# Nanobody substitutions against phosphopantetheine adenylyltransferase

A proline in a surface loop is the landmark of this site on bacterial phosphopantetheine adenylyltransferase, an enzyme of coenzyme A biosynthesis. The starting design, a 114-residue nanobody, gathers aromatic and aliphatic side chains around its ring. All structures and binding effects described here are computed, and none is measured.

Target sequence: MKVLFPGSFDPFTEGHSNIVCRALRLFDSVVVAVGENSDKDCLFPASEREEQISRRYAGEPRVSVVRYSDMTVDCCRRNGCGAIVRGVRNARDLEYEQTVAAVNHRLAPEIDTLLFPADPALRDVSSTLERERLLHAANPGR

Starting nanobody: DVQLQESGGGLVQAGGSLRLSCAASGSISSLNKIGWWRQAPGKEREFVARINSQGSILLADSVKGRFTISIDSAENTLALQMNRLKPEDTAVYYCFALLNRVYWGQGTQVTVSS

Structure prediction before any mutation:
């Protein structure tokens, strides 16, 4: 089975990489889907985020990377994915992801959402610090 | 299932050019990605180039500016134009495709003499 891993990925982190690795142990291939709808709220445009992830997975033939701007279930169908995978860090994430999963399942009953509990050591520190590092790199000396 | 058949390999002098082709059994437009990997003697298989389902091209740094990857939609073939070839480009070149899983061609030998 092929699975979709959707997100903004601004940036793609070791926490995200952990989810891809775990999905590849269970499924044949992963489509990493970069959402375009949030570009004005992101550090980088979706095309740049897609390129960074693609370079990261150049040596992994089972991973493809796409951009999308329609509904996640439409992207899932277009790419022939049987399921959506997401990570959850905490109870707030779980509540949010359950709500989104219910909507997606109503729209596409053939598509399930699978939630992976995030490794706390990879999630909390990496996301915040990596975004700040990227902002400092874009403005050296600040 | 996707069947892939490479052609166009051979012996060429350094600085020369070759064009590899890969014929696919199904529509290339339905693939998540299609591209080329290579394996030199005694080395692991390495990425060369690919086109994804949205037409985005990625090239390995070692071939950037020398190799061009393209699709001929009318012939349903993938091509790799290799210019300014170097002895280190000597390898078996494999066409690959991702659909439900990864599919590989049998490979074509490229030998670049100094």
């Amino acid at each position: 089975m092929k699975v979709l891993f959707p997100g903004s990925f601004d940036p793609f982190t070791e926490g995200h990489s952990n989810i891809v690795c775990r999905a590849l142990r269970l499924f044949d291939s992963v489509v990493v889907a970069v959402g375009e709808n949030s570009d004005k709220d992101c550090l980088f445009p979706a095309s740049e985020r897609e390129e960074q992830i693609s370079r990261r997975y150049a040596g992994e033939p089972r991973v493809s990377v796409v951009r999308y701007s329609d509904m996640t279930v439409d992207c899932c169908r277009r790419n022939g994915c049987g399921a959506i995978v997401r990570g959850v860090r905490n109870a707030r994430d779980l509540e949010y992801e359950q709500t989104v999963a219910a909507v997606n399942h109503r729209l596409a009953p053939e598509i399930d959402t699978l939630l992976f509990p995030a490794d706390p050591a990879l999630r909390d520190v990496s996301s915040t610090l990596e975004r700040e590092r990227l902002l400092h790199a874009a403005n050296p000396g600040r | 299932d996707v069947q892939l058949q490479e052609s166009g390999g051979g012996l060429v002098q350094a600085g020369g050019s070759l064009r590899l082709s890969c014929a696919a059994s199904g529509s290339i437009s339905s693939l998540n990605k299609i591209g080329w990997w290579r394996q030199a003697p005694g080395k692991e298989r390495e990425f060369v180039a690919r086109i994804n389902s949205q037409g985005s091209i990625l090239l390995a740094d070692s071939v950037k500016g020398r190799f061009t990857i393209s699709i001929d939609s009318a012939e349903n073939t993938l091509a790799l134009q290799m210019n300014r070839l170097k002895p280190e480009d000597t390898a078996v070149y494999y066409c690959f495709a991702l659909l439900n899983r990864v599919y590989w061609g049998q490979g074509t030998q490229v030998t670049v003499s100094s």

Numbering runs sequentially along each chain and follows no antibody scheme. The proline is the target's Pro61, and the binder meets it with Lys33, Trp37, Phe96, Val102 and Trp104. The binder's CDR2 lies against the neighbouring strand and helix. A script chooses the substitutions, and each step builds on the best design so far, called the parent.

## Step 1: lysine 33 to valine

Changing lysine 33 to valine in CDR1 gives a large loss in predicted affinity. In the parent, this lysine lies against the target's Pro61 and hydrogen bonds to the backbone of Glu60 and Val63. The variant has no reliable placement on the target. Valine is short and has no side-chain donor, so it probably leaves those backbone groups without a partner. Lys33 stays.

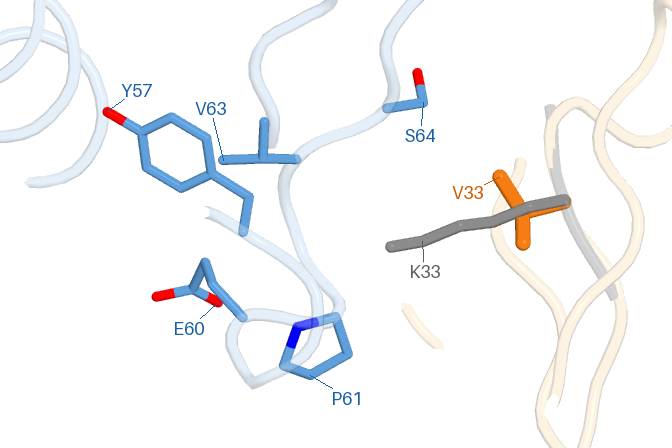
Lysine 33 to valine, overlaid on the parent's pose near target Glu60, Pro61 and Val63, with the old side chain gray, the new one orange and target residues blue. In every panel, a dashed line is a polar contact in that particular model; the text goes by what most predictions agree on, which may be fewer bonds.

## Step 2: serine 56 to leucine

With serine 56 changed to leucine, the modelled hold on the target is much looser than the parent's. This CDR2 serine only grazes the target's Glu50, yet the variant finds no convincing binding position. So faint a contact does not explain the loss, though a bulky nonpolar group may suit this charged edge poorly. The substitution is dropped.

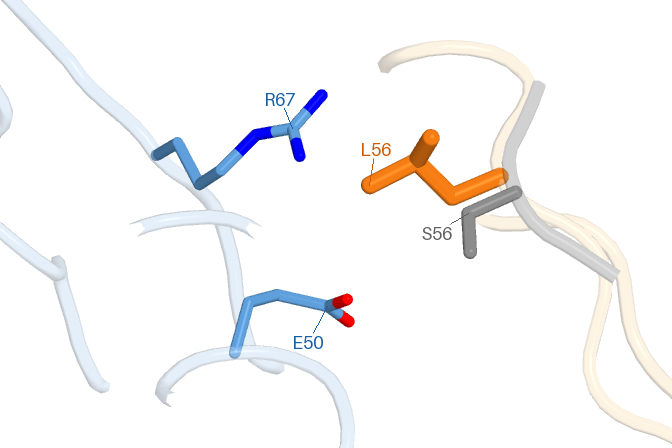
Serine 56 to leucine, with target Glu50 and Arg67.

## Step 3: glutamine 54 to lysine

The predicted interaction suffers badly when glutamine 54 becomes lysine. The CDR2 glutamine rests on the target's Val66 and hydrogen bonds to the backbone of Arg67, while the lysine variant cannot be placed with confidence. A neutral amide can both donate and accept hydrogen bonds. Lysine only donates and brings a positive charge near the arginine, and either difference could matter. Gln54 remains.

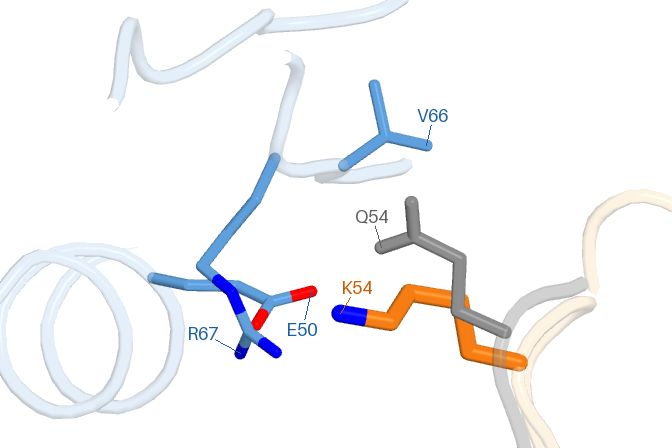
Glutamine 54 to lysine, with target Glu50, Val66 and Arg67.

## Step 4: leucine 99 to lysine

Leucine 99 to lysine probably improves binding, according to the computation. This CDR3 position hydrogen bonds to the target's Lys2 through its own backbone, both before and after, so the contacts do not account for the gain. One possibility is that a side chain with no packing role is better off polar. The Lys99 variant becomes the parent.

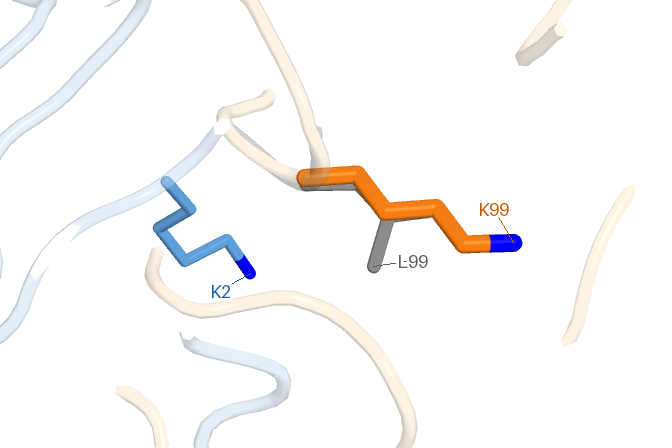
Leucine 99 to lysine, with target Lys2.

## Step 5: asparagine 52 to threonine

Changing asparagine 52 to threonine brings a steep drop in computed affinity. The CDR2 asparagine hydrogen bonds to the backbone of the target's Val65, and the variant has no dependable arrangement on the target. Threonine is polar too, but it is shorter and branches close to the main chain, so its hydroxyl may not reach the strand. Asn52 stays.

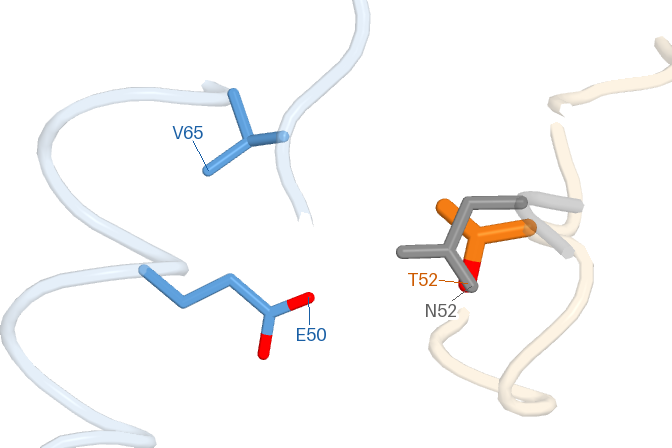
Asparagine 52 to threonine, with target Glu50 and Val65.

## Step 6: leucine 98 to threonine

Judged against the parent, the leucine 98 to threonine variant has a far looser predicted hold. The CDR3 leucine lies against the target's Arg62, and with threonine the binder's position becomes uncertain. Arginine offers a hydrocarbon stem beneath its charged tip, which a leucine can cover. A smaller, more polar residue presumably covers it less well. The parent is unchanged.

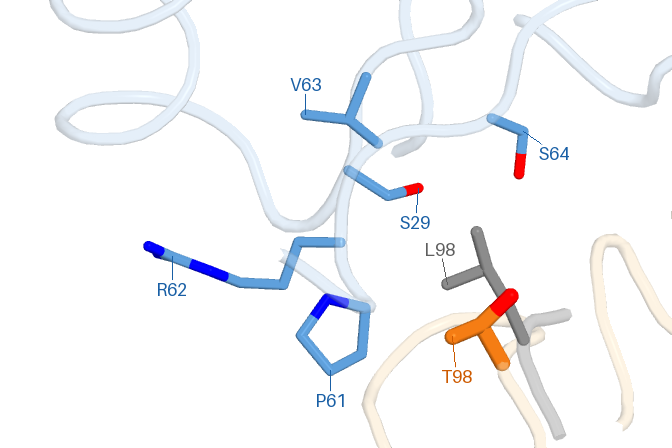
Leucine 98 to threonine, with target Pro61, Arg62 and Val63.

## Step 7: glutamine 54 to aspartate

The modelled interaction suffers heavily with glutamine 54 changed to aspartate. No credible complex replaces the one in which glutamine touches the target's Val66 and the Arg67 backbone. A negative charge might seem suited to a nearby arginine, but the original bond is to the main chain, and aspartate is shorter and lacks a donor. With both charges faring poorly, the neutral amide and its reach look important. Gln54 is kept.

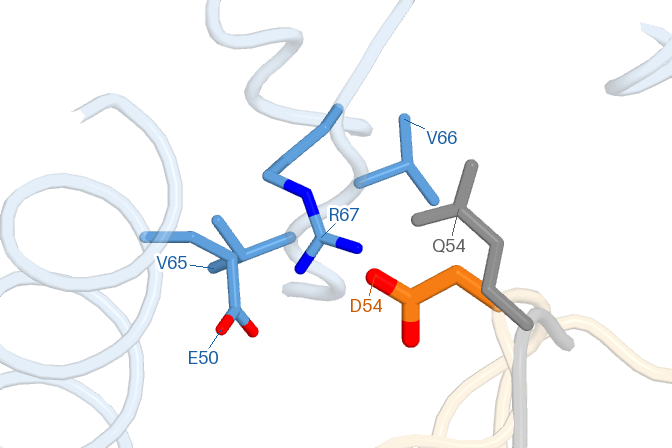
Glutamine 54 to aspartate, overlaid on the parent's pose beside target Val65, Val66 and Arg67.

## Step 8: leucine 58 to tyrosine, phenylalanine 96 to alanine, lysine 99 to glutamate

Together, leucine 58 to tyrosine, phenylalanine 96 to alanine and lysine 99 to glutamate are expected to impair binding severely. In the parent, Leu58 of CDR2 sits on the target's Ser54, Arg55 and Ala58. In CDR3, Phe96 covers the target's Pro61 and Lys99 makes its backbone bond to Lys2. The variant's placement is unresolved. Tyrosine may crowd the helix, and alanine removes a ring from the proline, but no single substitution can be blamed. All three are discarded.

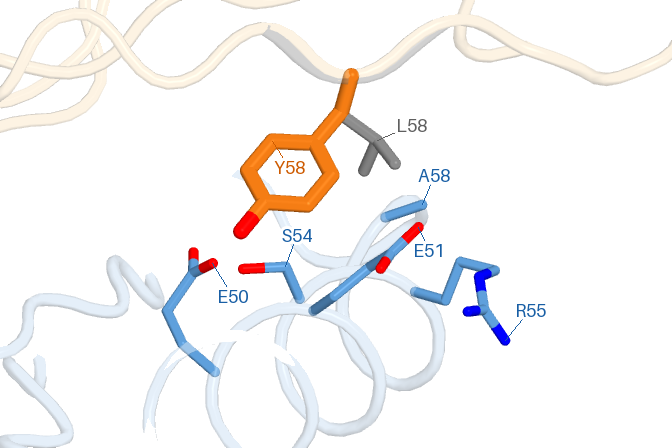
Leucine 58 to tyrosine, overlaid on the parent's pose near target Ser54, Arg55 and Ala58.

## Step 9: arginine 50 to threonine

Arginine 50 to threonine yields a large gain in predicted affinity. In the starting design, this CDR2 arginine forms a salt bridge with the target's Glu50, but in the current parent it keeps only its hydrogen bond to the target's Ser54. Threonine makes no lasting contact at all, so the contacts leave the gain unexplained. An arginine without its charge partner may cost more to confine than it returns. Thr50 joins Lys99 in the new parent.

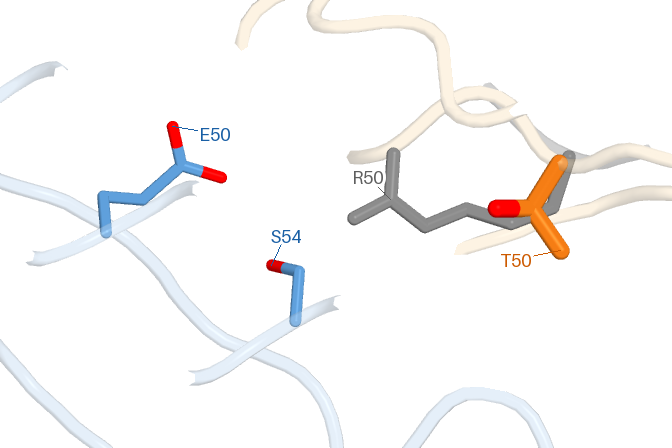
Arginine 50 to threonine, with target Glu50 and Ser54.

## Step 10: serine 53 to asparagine

With serine 53 changed to asparagine, the computed hold is about as firm as the parent's. The CDR2 serine just brushes the target's Val66 and Asn79, whereas the longer asparagine hydrogen bonds to Asn79. A new bond can bring little net benefit, perhaps because both amides give up bonds to water to form it. The parent keeps Ser53.

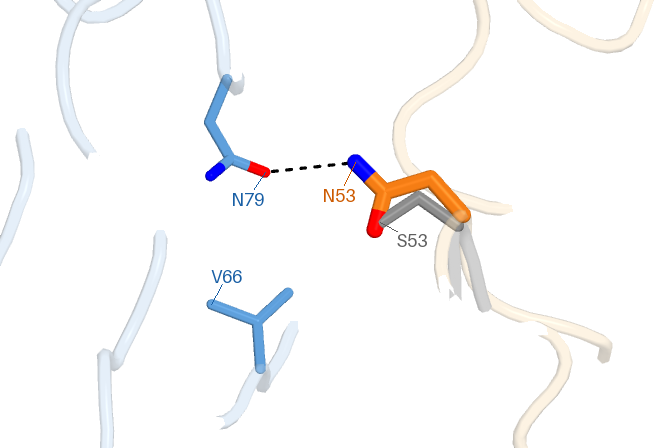
Serine 53 to asparagine, with target Val66 and Asn79.

## Step 11: asparagine 32 to arginine, serine 56 to arginine, phenylalanine 96 to valine

The predicted interaction suffers greatly from asparagine 32 to arginine, serine 56 to arginine and phenylalanine 96 to valine combined. In the parent, Asn32 of CDR1 lies against the target's Lys2 and hydrogen bonds to it and to Asn79. The binder's Ser56 skims the target's Glu50 and Arg67, and Phe96 rests on Pro61. The variant has no trustworthy position. Both arginines would approach positive target residues, and valine offers the proline less surface, but these possible causes cannot be separated. None of the substitutions is retained.

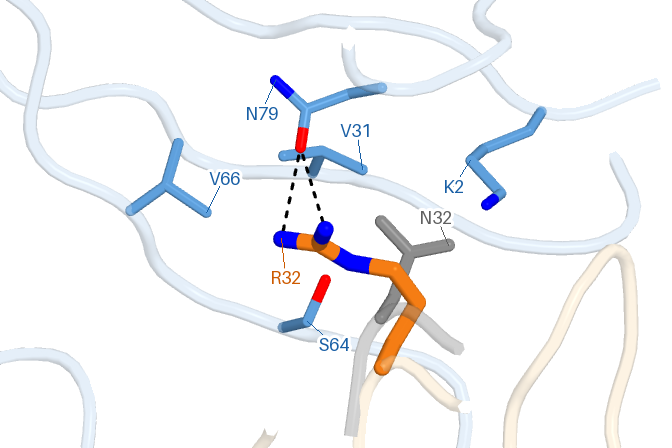
Asparagine 32 to arginine, with target Lys2, Val31 and Asn79.

## Step 12: serine 29 to leucine, glutamine 54 to aspartate, leucine 98 to asparagine

Serine 29 to leucine, glutamine 54 to aspartate and leucine 98 to asparagine together probably impair binding greatly, as modelled. The binder's Ser29 in CDR1 has no persistent target contact, while Gln54 engages the target's Val66 and Arg67, and Leu98 covers Arg62. No well-defined complex emerges. Aspartate 54 already fares badly alone in step 7 and could be enough to explain this, so little is learned about the other two. The parent stands.

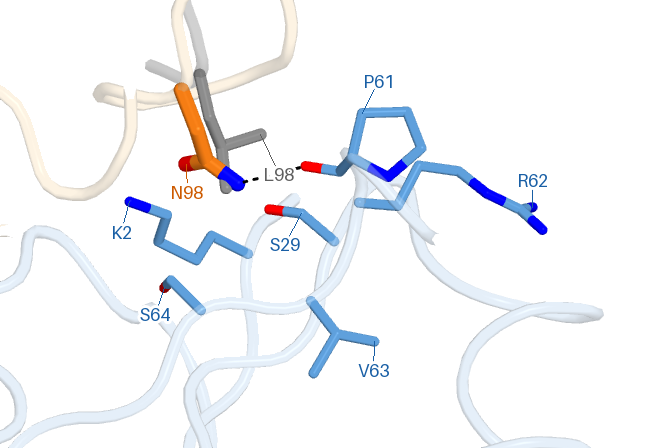
Leucine 98 to asparagine, with target Pro61, Arg62 and Ser64.

## Step 13: lysine 33 to glutamine, glutamine 54 to glutamate, leucine 58 to isoleucine

The variant with lysine 33 to glutamine, glutamine 54 to glutamate and leucine 58 to isoleucine shows a large loss in computed affinity. In the parent, Lys33 bonds to the backbone of the target's Glu60 and Val63 and touches Pro61 and Ser64. Gln54 holds the target's strand and Leu58 its helix. The variant cannot be positioned reliably. Glutamate keeps glutamine's length but trades the donor for a charge, making it a suspect given steps 3 and 7, although it is not tested alone. The set is rejected.

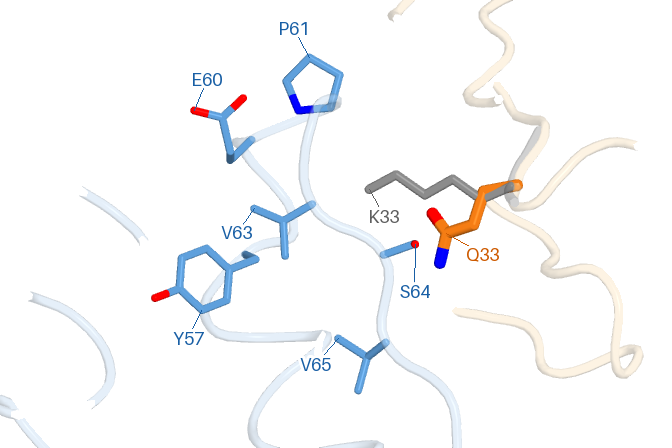
Lysine 33 to glutamine, overlaid on the parent's pose near target Glu60, Pro61, Val63 and Ser64.

## Step 14: lysine 33 to glutamine, threonine 50 to arginine, serine 53 to asparagine

With lysine 33 to glutamine, threonine 50 to arginine and serine 53 to asparagine, the predicted hold is firmer than the parent's. Gln33 keeps the hydrogen bond to the target's Val63 backbone and the contact with Ser64, and it bonds to the backbone of Pro61 in place of Glu60. Where threonine made no steady contact, Arg50 has both the bond to the target's Ser54 and the salt bridge to Glu50. The binder's Asn53 bonds to the target's Asn79, while Asn32 loses its bond to that residue.

The credit belongs to the combination. Asn53 alone changes little in step 10, and removing Arg50 helps in step 9, so the arginine's value may depend on its surroundings and on forming the salt bridge. Gln33 is evidently tolerated here, which suggests that step 13's loss arises at the other positions. All three substitutions pass into the new parent.

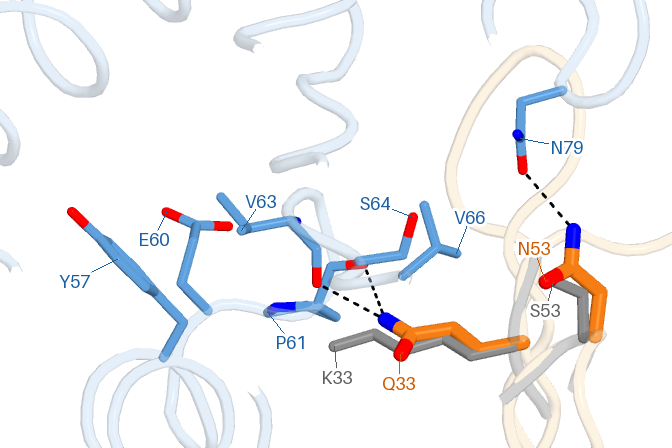
Lysine 33 to glutamine and serine 53 to asparagine, with target Pro61, Val63, Ser64 and Asn79.

## Step 15: valine 102 to isoleucine

The modelled interaction suffers when valine 102 becomes isoleucine. Both side chains at this CDR3 position lie against the target's Pro61 and Arg62, and the binder's Leu98 gains a contact with the target's Ser29. The contacts do not explain the decline, though the extra carbon may disturb a snug fit. Val102 is kept.

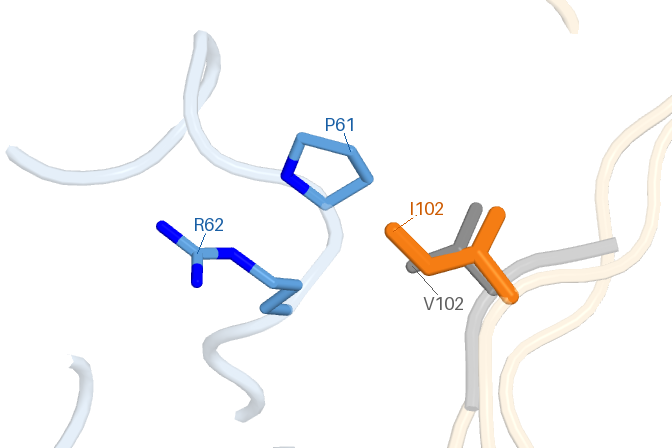
Valine 102 to isoleucine, with target Pro61 and Arg62.

## The resulting design

The best design is the one from step 14. It differs from the start by lysine 33 to glutamine, serine 53 to asparagine and leucine 99 to lysine. Its interface is modelled with confidence, and its predicted binding is far better than the starting design's.

Final nanobody: DVQLQESGGGLVQAGGSLRLSCAASGSISSLNQIGWWRQAPGKEREFVARINNQGSILLADSVKGRFTISIDSAENTLALQMNRLKPEDTAVYYCFALKNRVYWGQGTQVTVSS

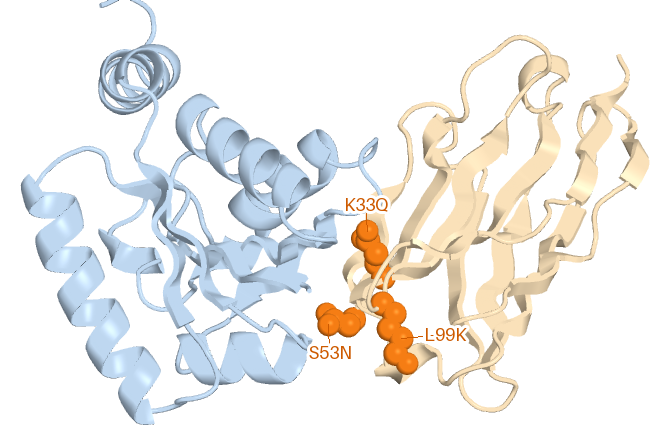
The whole final complex, with the target pale blue, the binder pale orange and the changed side chains Gln33, Asn53 and Lys99 as orange spheres.

## What this target wants from a binder

The predictions favor nonpolar cover over the target's Pro61 and Arg62, supplied by the binder's Trp37, Phe96, Leu98 and Val102. The binder's Phe47 and Leu58 extend that cover toward the target's Ala58. Leucine is preferred to threonine at 98, and valine to isoleucine at 102. The case for Phe96 and Leu58 rests only on their contacts and on combined substitutions.

They also favor polar side chains that reach the target's backbone: glutamine or lysine at binder position 33, asparagine at 52 and glutamine at 54. Short, branched replacements at 33 and 52 are best avoided, as are charges at 54 and bulk at 56.

At the edges, the predictions favor lysine over leucine at binder position 99 and allow asparagine at 53, facing the target's Asn79. Position 50 appears to depend on context: threonine does better than an arginine lacking its salt bridge, yet the best design has an arginine paired with the target's Glu50.